User: The target is 17114_t:CDS:1 from Glomeromycetes, possibly a single domain of it.

Target sequence: MSVETSVSAPPPPISRYGNINSIKPIPIQRSGTLTIKELRPWIRGFDITCIILQHLSRRILKTQQEVELHSFLVADETAVCTLVIWENGQHYRGGDIIHITHGETRVHEGSLELTVNKNFGKIKIIDW

Starting nanobody, numbered sequentially: QVQLQESGGGLVQAGGSLRLSCAASGTIGSIYIQGWYRQAPGKEREFVATILSAELTVYADSVKGRFTISRDNAKNTVYLQMNSLKPEDTAVYYCAVVIKTNRAYAYWGQGTQVTVSS

Here is the predicted structure of the unmutated complex.
């Protein structure tokens, strides 16, 4: 009688599908105001305020529809991270202080990225 | 209400050094991000360096290794030491300060000219 490789308890969600990196976790709700240091992968629903330090890249993502992604280095008093903006990314520049509602995080190429919920998220420039 | 005054700009030959200062005055609450930006004629404003409240420093790739940002909290003054200056460093340099209370507010200096001749 051997313990075989069949399912004996709920397996990890992705183990039955092999080693597939295309399966993305559903973000976990995190309400309230966070700092960059408090960010964790795959959370959503938080507010955060940061300054855009510099624009990093612009790329066109060819999915169901072509979208223009802009990446920025952002900071608050606790840390820095990469912010990815889906819409109107050309309107933001270094020196802008922004407030994000319905923020989200993801992991892209091993790095945590801050982004904004496509449906409910907003970015406000708190201008000087 | 915060006021920022930059100083230390001027004309210098390539390879030279300058030290910029940015003194903050007025109702100075919790300053949590201080930094420098620059703008050359006909170009967009460009990030140079910032110092976080935890004394972490971040530099633009174009200045890394040549510029050093530092802060004297007793004087509410931030400095930018600029070494090995190049003609492409020619710009108006602006100090920026972010103060956070229940909201975040950014304050900008009026700028100081740095001109690097070849």
């Amino acid at each position: 009688m051997s313990v075989e490789t069949s399912v004996s308890a709920p397996p990890p969600p992705i183990s039955r599908y092999g080693n597939i990196n295309s399966i993305k976790p559903i973000p976990i709700q995190r309400s309230g105001t966070l700092t960059i240091k408090e960010l964790r992968p795959w959370i959503r629903g938080f507010d955060i305020t940061c300054i855009i330090l510099q624009h990093l890249s612009r790329r066109i993502l060819k999915t169901q529809q072509e979208v223009e992604l802009h990446s920025f280095l952002v900071a608050d008093e606790t840390a820095v991270c990469t912010l990815v903006i889906w819409e109107n990314g050309q309107h933001y520049r270094g020196g802008d202080i922004i407030h994000i509602t319905h923020g989200e995080t993801r992991v892209h190429e091993g790095s945590l990225e801050l982004t904004v919920n496509k449906n409910f998220g907003k970015i406000k420039i708190i201008d000087w | 209400q915060v006021q920022l005054q930059e100083s230390g700009g001027g004309l210098v030959q390539a390879g030279g050094s300058l030290r910029l200062s940015c003194a903050a005055s007025g109702t100075i609450g919790s300053i949590y991000i201080q930094g420098w930006y620059r703008q050359a004629p006909g170009k967009e404003r460009e990030f140079v360096a910032t110092i976080l409240s935890a004394e972490l420093t971040v530099y633009a790739d174009s200045v890394k290794g040549r510029f050093t940002i530092s802060r004297d909290n007793a004087k509410n003054t931030v400095y930018l030491q600029m070494n090995s200056l190049k003609p492409e460093d020619t710009a108006v340099y602006y100090c920026a300060v972010v103060i956070k209370t229940n909201r975040a507010y950014a304050y900008w200096g009026q700028g100081t000219q740095v001109t690097v001749s070849s």

Expert: All structures and binding effects discussed here are computed predictions; none are measured.

User: The first step makes S53→H in the binder's CDR2 and A106→V in CDR3. What happens?

Expert: The rank is essentially unchanged, so the starting design remains the incumbent. H53 reaches the target's E77, where serine had no stable contact. V106 keeps alanine's contact with target I97 but loses W128, so a gain and a loss may cancel.

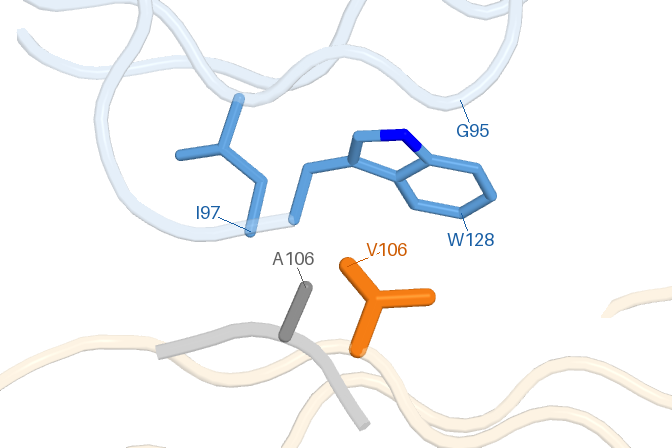
A106→V beside target G95, I97 and W128, with the old side chain gray, the new one orange and target residues blue. Here and below, any dashes link polar atoms that lie close in one sampled model; only those that persist from model to model count as bonds in the text.

User: What about L52→I with S53→Y, both in CDR2?

Expert: They rank level with the incumbent and are dropped. I52 trades leucine's contacts with target A75 and A79 for E77, which Y53 also meets. The binder's K100 gains a salt bridge to E77, while its I33 leaves target I51. Crowding around this glutamate brings no net benefit here.

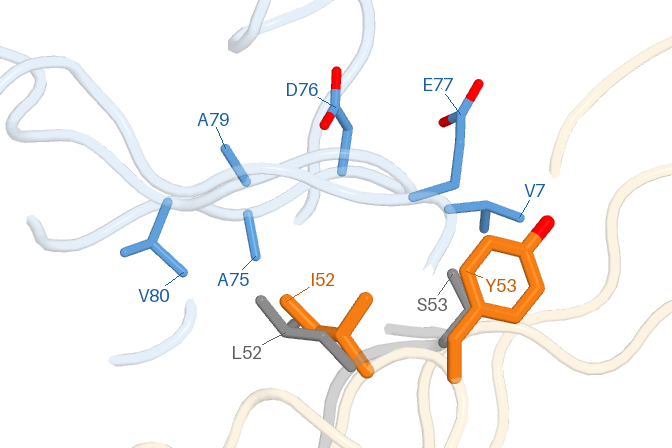
L52→I and S53→Y near target A75, E77 and A79, with the old binder overlaid on the new pose.

User: And I28→T in CDR1 with A106→I?

Expert: This pair outperforms in silico and becomes the incumbent. Position 28 has no lasting target contact either way. I106 lies against target G95 instead of I97 and W128, while binder Y105 picks up W128 and framework Y37 loses its packing against G95. Isoleucine may fill the space beside the glycine, though neither substitution is isolated.

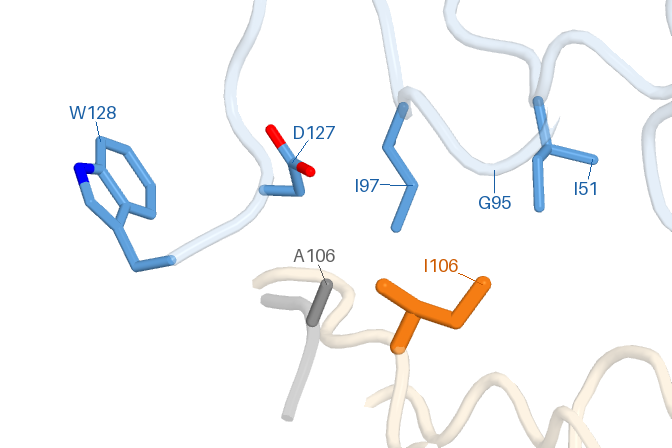
A106→I among target I51, G95, I97 and W128.

User: Next come Y32→L in CDR1 and Y105→R in CDR3.

Expert: The design is predicted to bind more tightly, and both carry forward. L32 still rests against target E77, although tyrosine's hydrogen bond is gone, and binder S53 now bonds to that residue's backbone. R105 takes over the contact with target W128. Arginine can lie favorably along an aromatic ring, but the gain could come from either site.

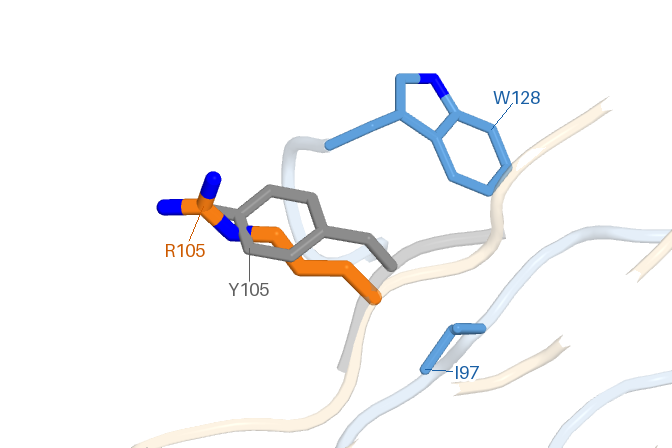
Y105→R beside target I97 and W128.

User: How does L32→N do with R103→K in CDR3?

Expert: No real change is predicted, and the incumbent stays. N32 only grazes target E77, loosening leucine's contact. K103 reaches target W128 where arginine had no regular partner, and binder K100 forms a salt bridge with E77. These additions may just offset the looser fit.

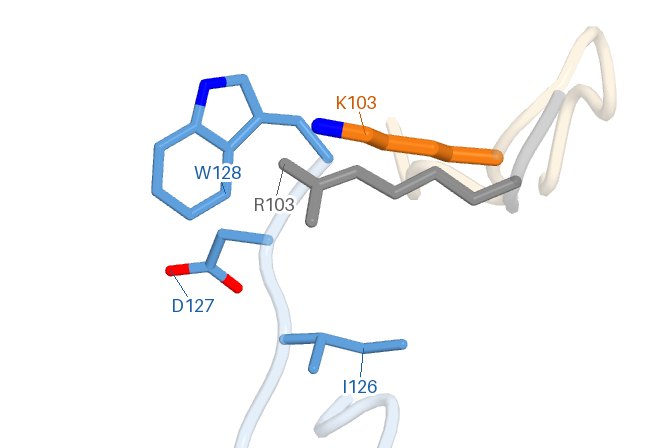
R103→K near target I126, D127 and W128.

User: What comes of S53→N with I106→W?

Expert: It ranks worse and is set aside. N53 preserves serine's hydrogen bond to the target's E77 backbone. W106 bonds to the backbone of target G95 and exchanges I97 for I51. However, binder Y37 loses its backbone bond to target I52 and its contact with G94, suggesting that the large ring disturbs the neighboring framework.

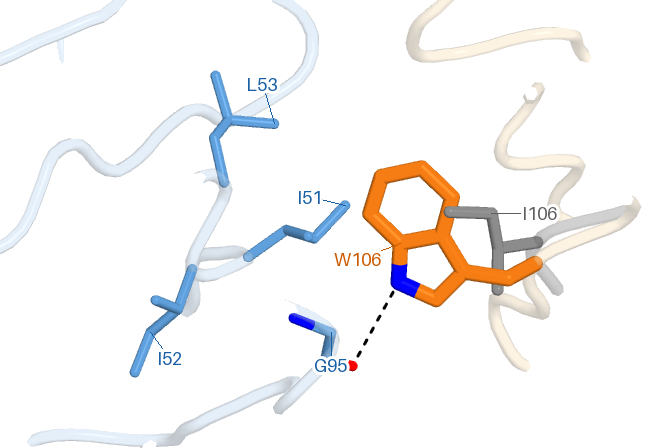
I106→W near target I51, I52, L53 and G95, with the old binder overlaid on the new pose.

User: Take L52→R and V58→S, both in CDR2.

Expert: A far weaker binder is expected, so neither is kept. Leucine sat against target A79, whereas arginine merely skims A75, D76, A79 and V80. Position 58, already marginal, remains so. The pose shifts, and binder S53 loses its bond to target E77. A long, charged side chain probably suits the small nonpolar residues here poorly.

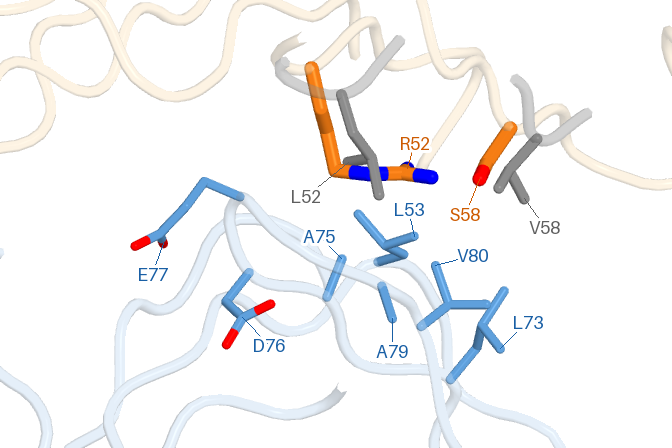
L52→R and V58→S facing target L53, L73, A75, D76, A79 and V80.

User: What does A104→T in CDR3 do alone?

Expert: It ranks better, giving a new incumbent. Alanine only brushed target I97, while threonine settles against it. With nothing else substituted, the gain belongs to this position, probably because the branched side chain closes a small gap.

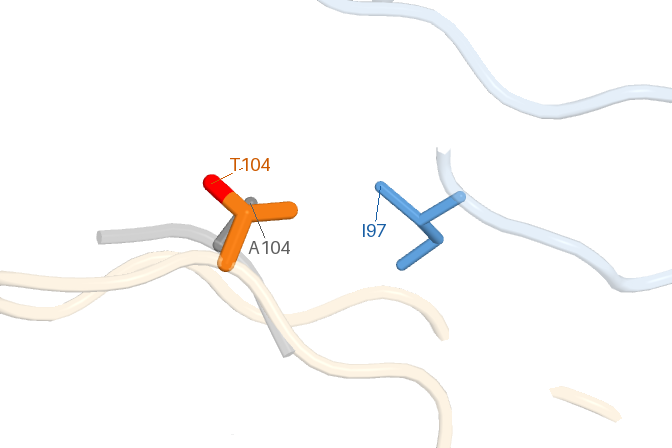
A104→T next to target I97.

User: How about two phenylalanines, L32→F and I106→F?

Expert: Predicted binding is far weaker, and the incumbent holds. F32 meets target E77 as leucine did. F106 keeps G95 but swaps I97 for I51, as tryptophan did. Binder Y37 loses its hydrogen bonds to the backbone of target I52 and G95, and framework R45 loses its bond to G94. The recurring pattern suggests that rings at 106 displace these anchors.

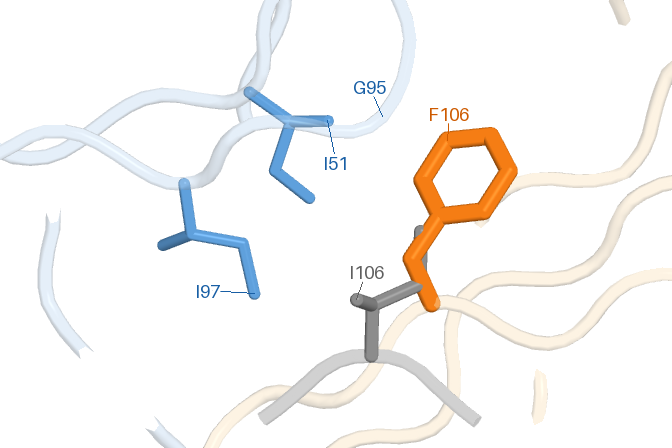
I106→F beside target I51, G95 and I97.

User: And L56→A in CDR2 with T104→V?

Expert: The two designs perform alike in silico, so the incumbent is retained. A56 gives up leucine's contacts with target A79 and V80, while V104 meets I97 just as threonine does. Unless the effects cancel, position 56 contributes little, and shape matters more than the hydroxyl at 104.

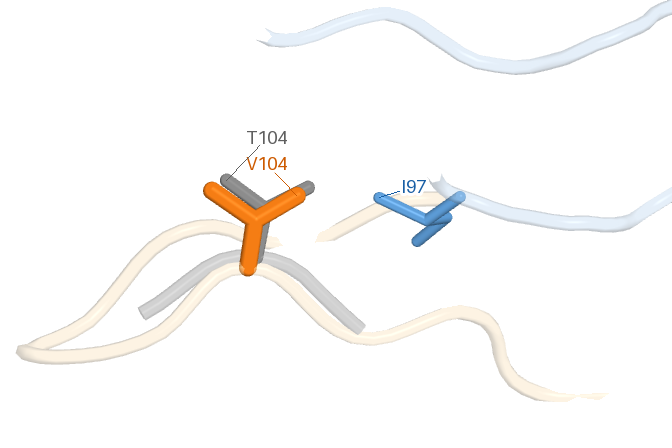
T104→V next to target I97.

User: What if CDR3 takes R103→M and R105→L?

Expert: That design underperforms in silico and is dropped. M103 lightly touches target W128, and L105 leans on it, whereas the arginines had only a glancing contact between R105 and target I97. Over in CDR2, L52 loses target E77, and A54 loses both its backbone bond to E77 and its contact with T78. Those losses, or the removal of positive charge, may outweigh the new packing.

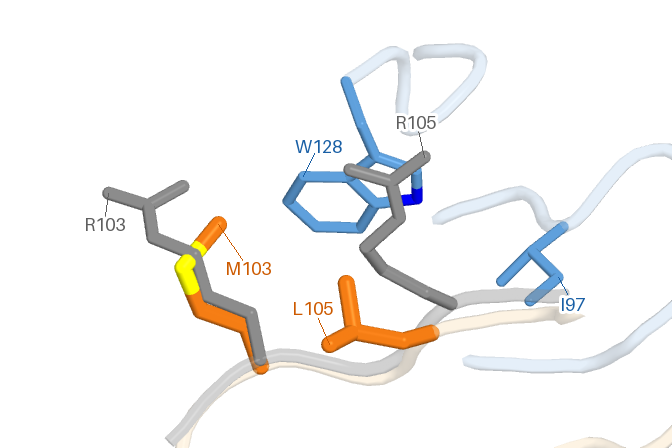
R103→M and R105→L near target I97 and W128.

User: Now I33→L in CDR1 with L52→I?

Expert: They rank about the same as the incumbent, which stays. Position 33 turns from target A75 and D76 toward I51. The binder's I52 keeps E77 but loses A79, and its A54 lets go of target E77 and T78. A better hydrophobic partner at 33 may balance the looser CDR2.

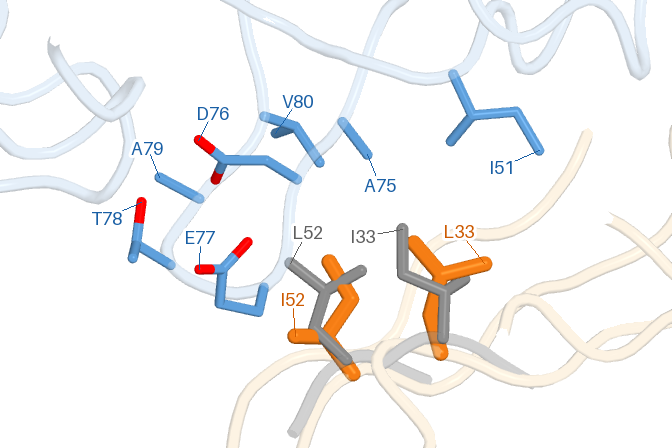
I33→L and L52→I among target I51, A75, D76, E77 and A79.

User: What follows from T50→P in CDR2 and T104→I?

Expert: The result ranks far worse and is discarded. P50 retains the contact with target L53, and I104 adds T49 to I97. Yet binder Y37 loses its bond to the target's L53 backbone, I33 leaves target A75, and the backbone bond to E77 moves from binder A54 to S53. Proline may distort its strand, though excess bulk at 104 cannot be excluded.

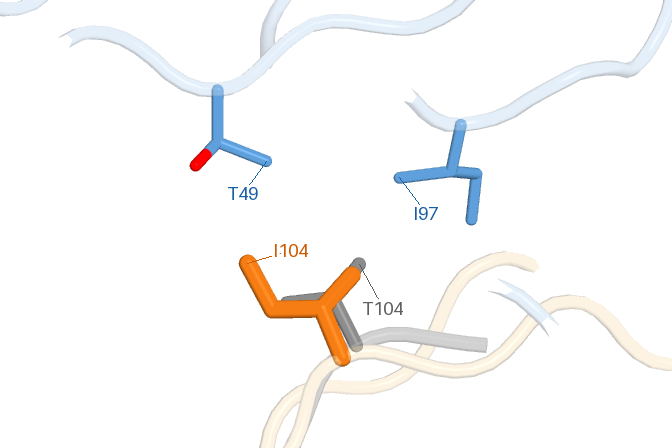
T104→I beside target T49 and I97.

User: And I99→A alone, in CDR3?

Expert: It is expected to be a weaker binder, so isoleucine stays. Neither residue makes a persistent target contact, but binder T104 comes away from target I97. I99 may therefore support the loop shape that presents T104.

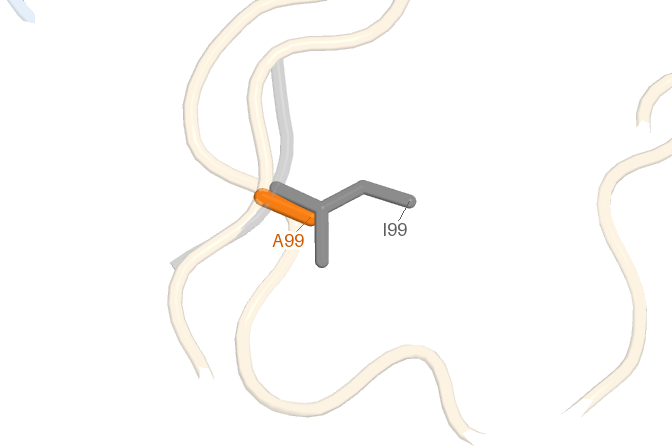
I99→A, with no target residue close enough to draw.

User: What about L32→R with L52→K?

Expert: The pair underperforms by a wide margin in silico and is not kept. Both leucines touched target E77, and L52 also met A79. The variant has no reliable modelled pose, so contacts cannot explain the result. A nearby glutamate evidently does not guarantee that positive charges will help.

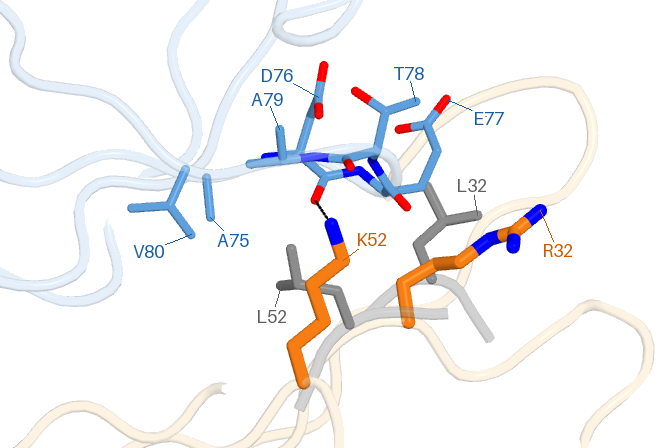
L32→R and L52→K near target D76, E77 and A79.

User: How does R103→K fare by itself?

Expert: Predicted binding is about unchanged, as is the incumbent. Neither side chain holds a consistent target contact, and the earlier lysine contact with W128 does not recur. Either basic residue seems acceptable here.

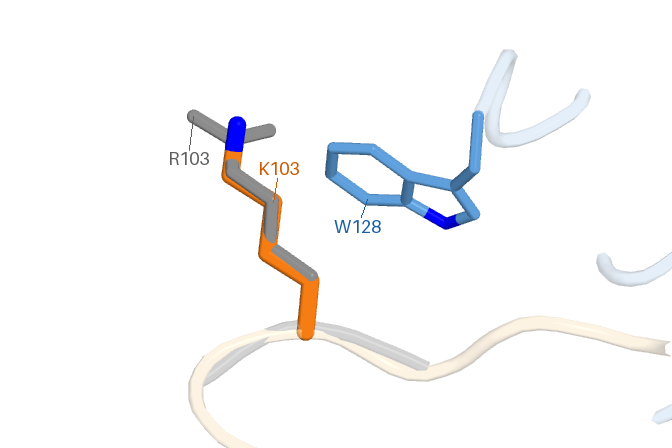
R103→K near target W128.

User: And I33→L combined with S53→R?

Expert: This design is predicted to bind more tightly and becomes the incumbent. L33 again leaves target A75 and D76 for I51. R53 replaces serine's backbone hydrogen bond with packing and a salt bridge to target E77. Binder I106 also gains target W128, whose backbone now bonds to framework W108. Since I33→L appeared earlier in a neutral pair, the salt bridge is a plausible contributor, though it is not isolated.

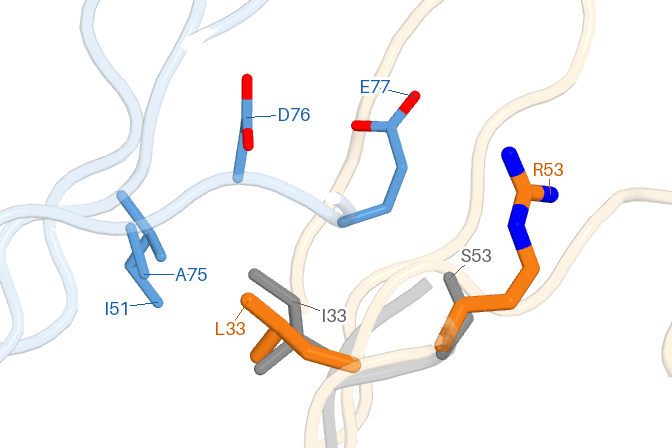
I33→L and S53→R with target I51, A75, D76 and E77.

User: What happens with L52→N and, in CDR3, V98→Y?

Expert: They rank worse, leaving the incumbent in place. N52 bonds to the target's E77 backbone but gives up A79, while Y98 adds target I51 to valine's I97 contact. Other contacts appear, but binder R45 loses its bond to target G94, T50 leaves target L53, and R53 no longer lies against E77. The additions apparently cannot replace what they disturb.

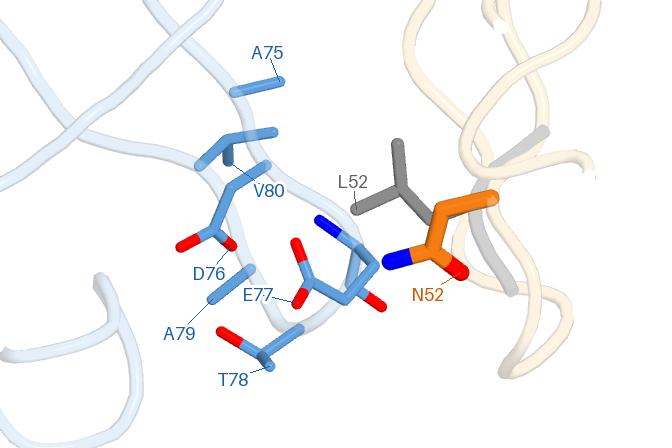
L52→N among target A75, D76, E77 and A79.

User: Which design comes out best overall?

Expert: The one carrying I28→T, Y32→L, I33→L, S53→R, A104→T, Y105→R and A106→I. It ranks far better than the start, and its interface is predicted with confidence.

Final sequence: QVQLQESGGGLVQAGGSLRLSCAASGTTGSILLQGWYRQAPGKEREFVATILRAELTVYADSVKGRFTISRDNAKNTVYLQMNSLKPEDTAVYYCAVVIKTNRTRIYWGQGTQVTVSS

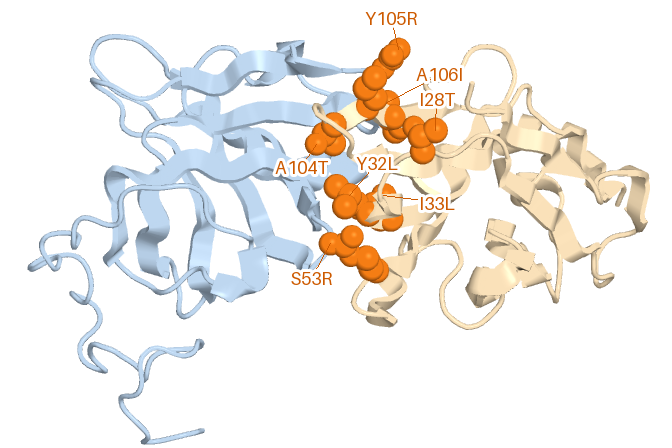
The whole final complex, with the target pale blue, the binder pale orange and side chains that differ from the start as orange spheres.

User: What does this target want from a binder?

Expert: The predictions favor preserving the framework's hydrogen bonds to the target backbone: Y37 to I52, L53 and G95, R45 to G94, and W108 to W128. Binder F47 and T50 cover target L53 alongside them.

Around target E77, they favor leucine at binder positions 32 and 52, arginine at 53 for the salt bridge, and a backbone bond from A54. Binder L33 supplies a hydrophobic partner for target I51.

Around target I97 and W128, moderate size is preferred: valine at binder position 98, threonine or valine at 104, and isoleucine at 106. I99 appears to support the loop, and R105 lies against target D127.

The predictions argue against aromatic rings at 106, charged or polar residues at 52, proline at 50, trimming I99, and replacing both CDR3 arginines with hydrophobic residues. Most of these warnings come from paired substitutions, so individual blame is uncertain. Overall, modelled binding benefits from filling small gaps while leaving the backbone hydrogen bonds intact.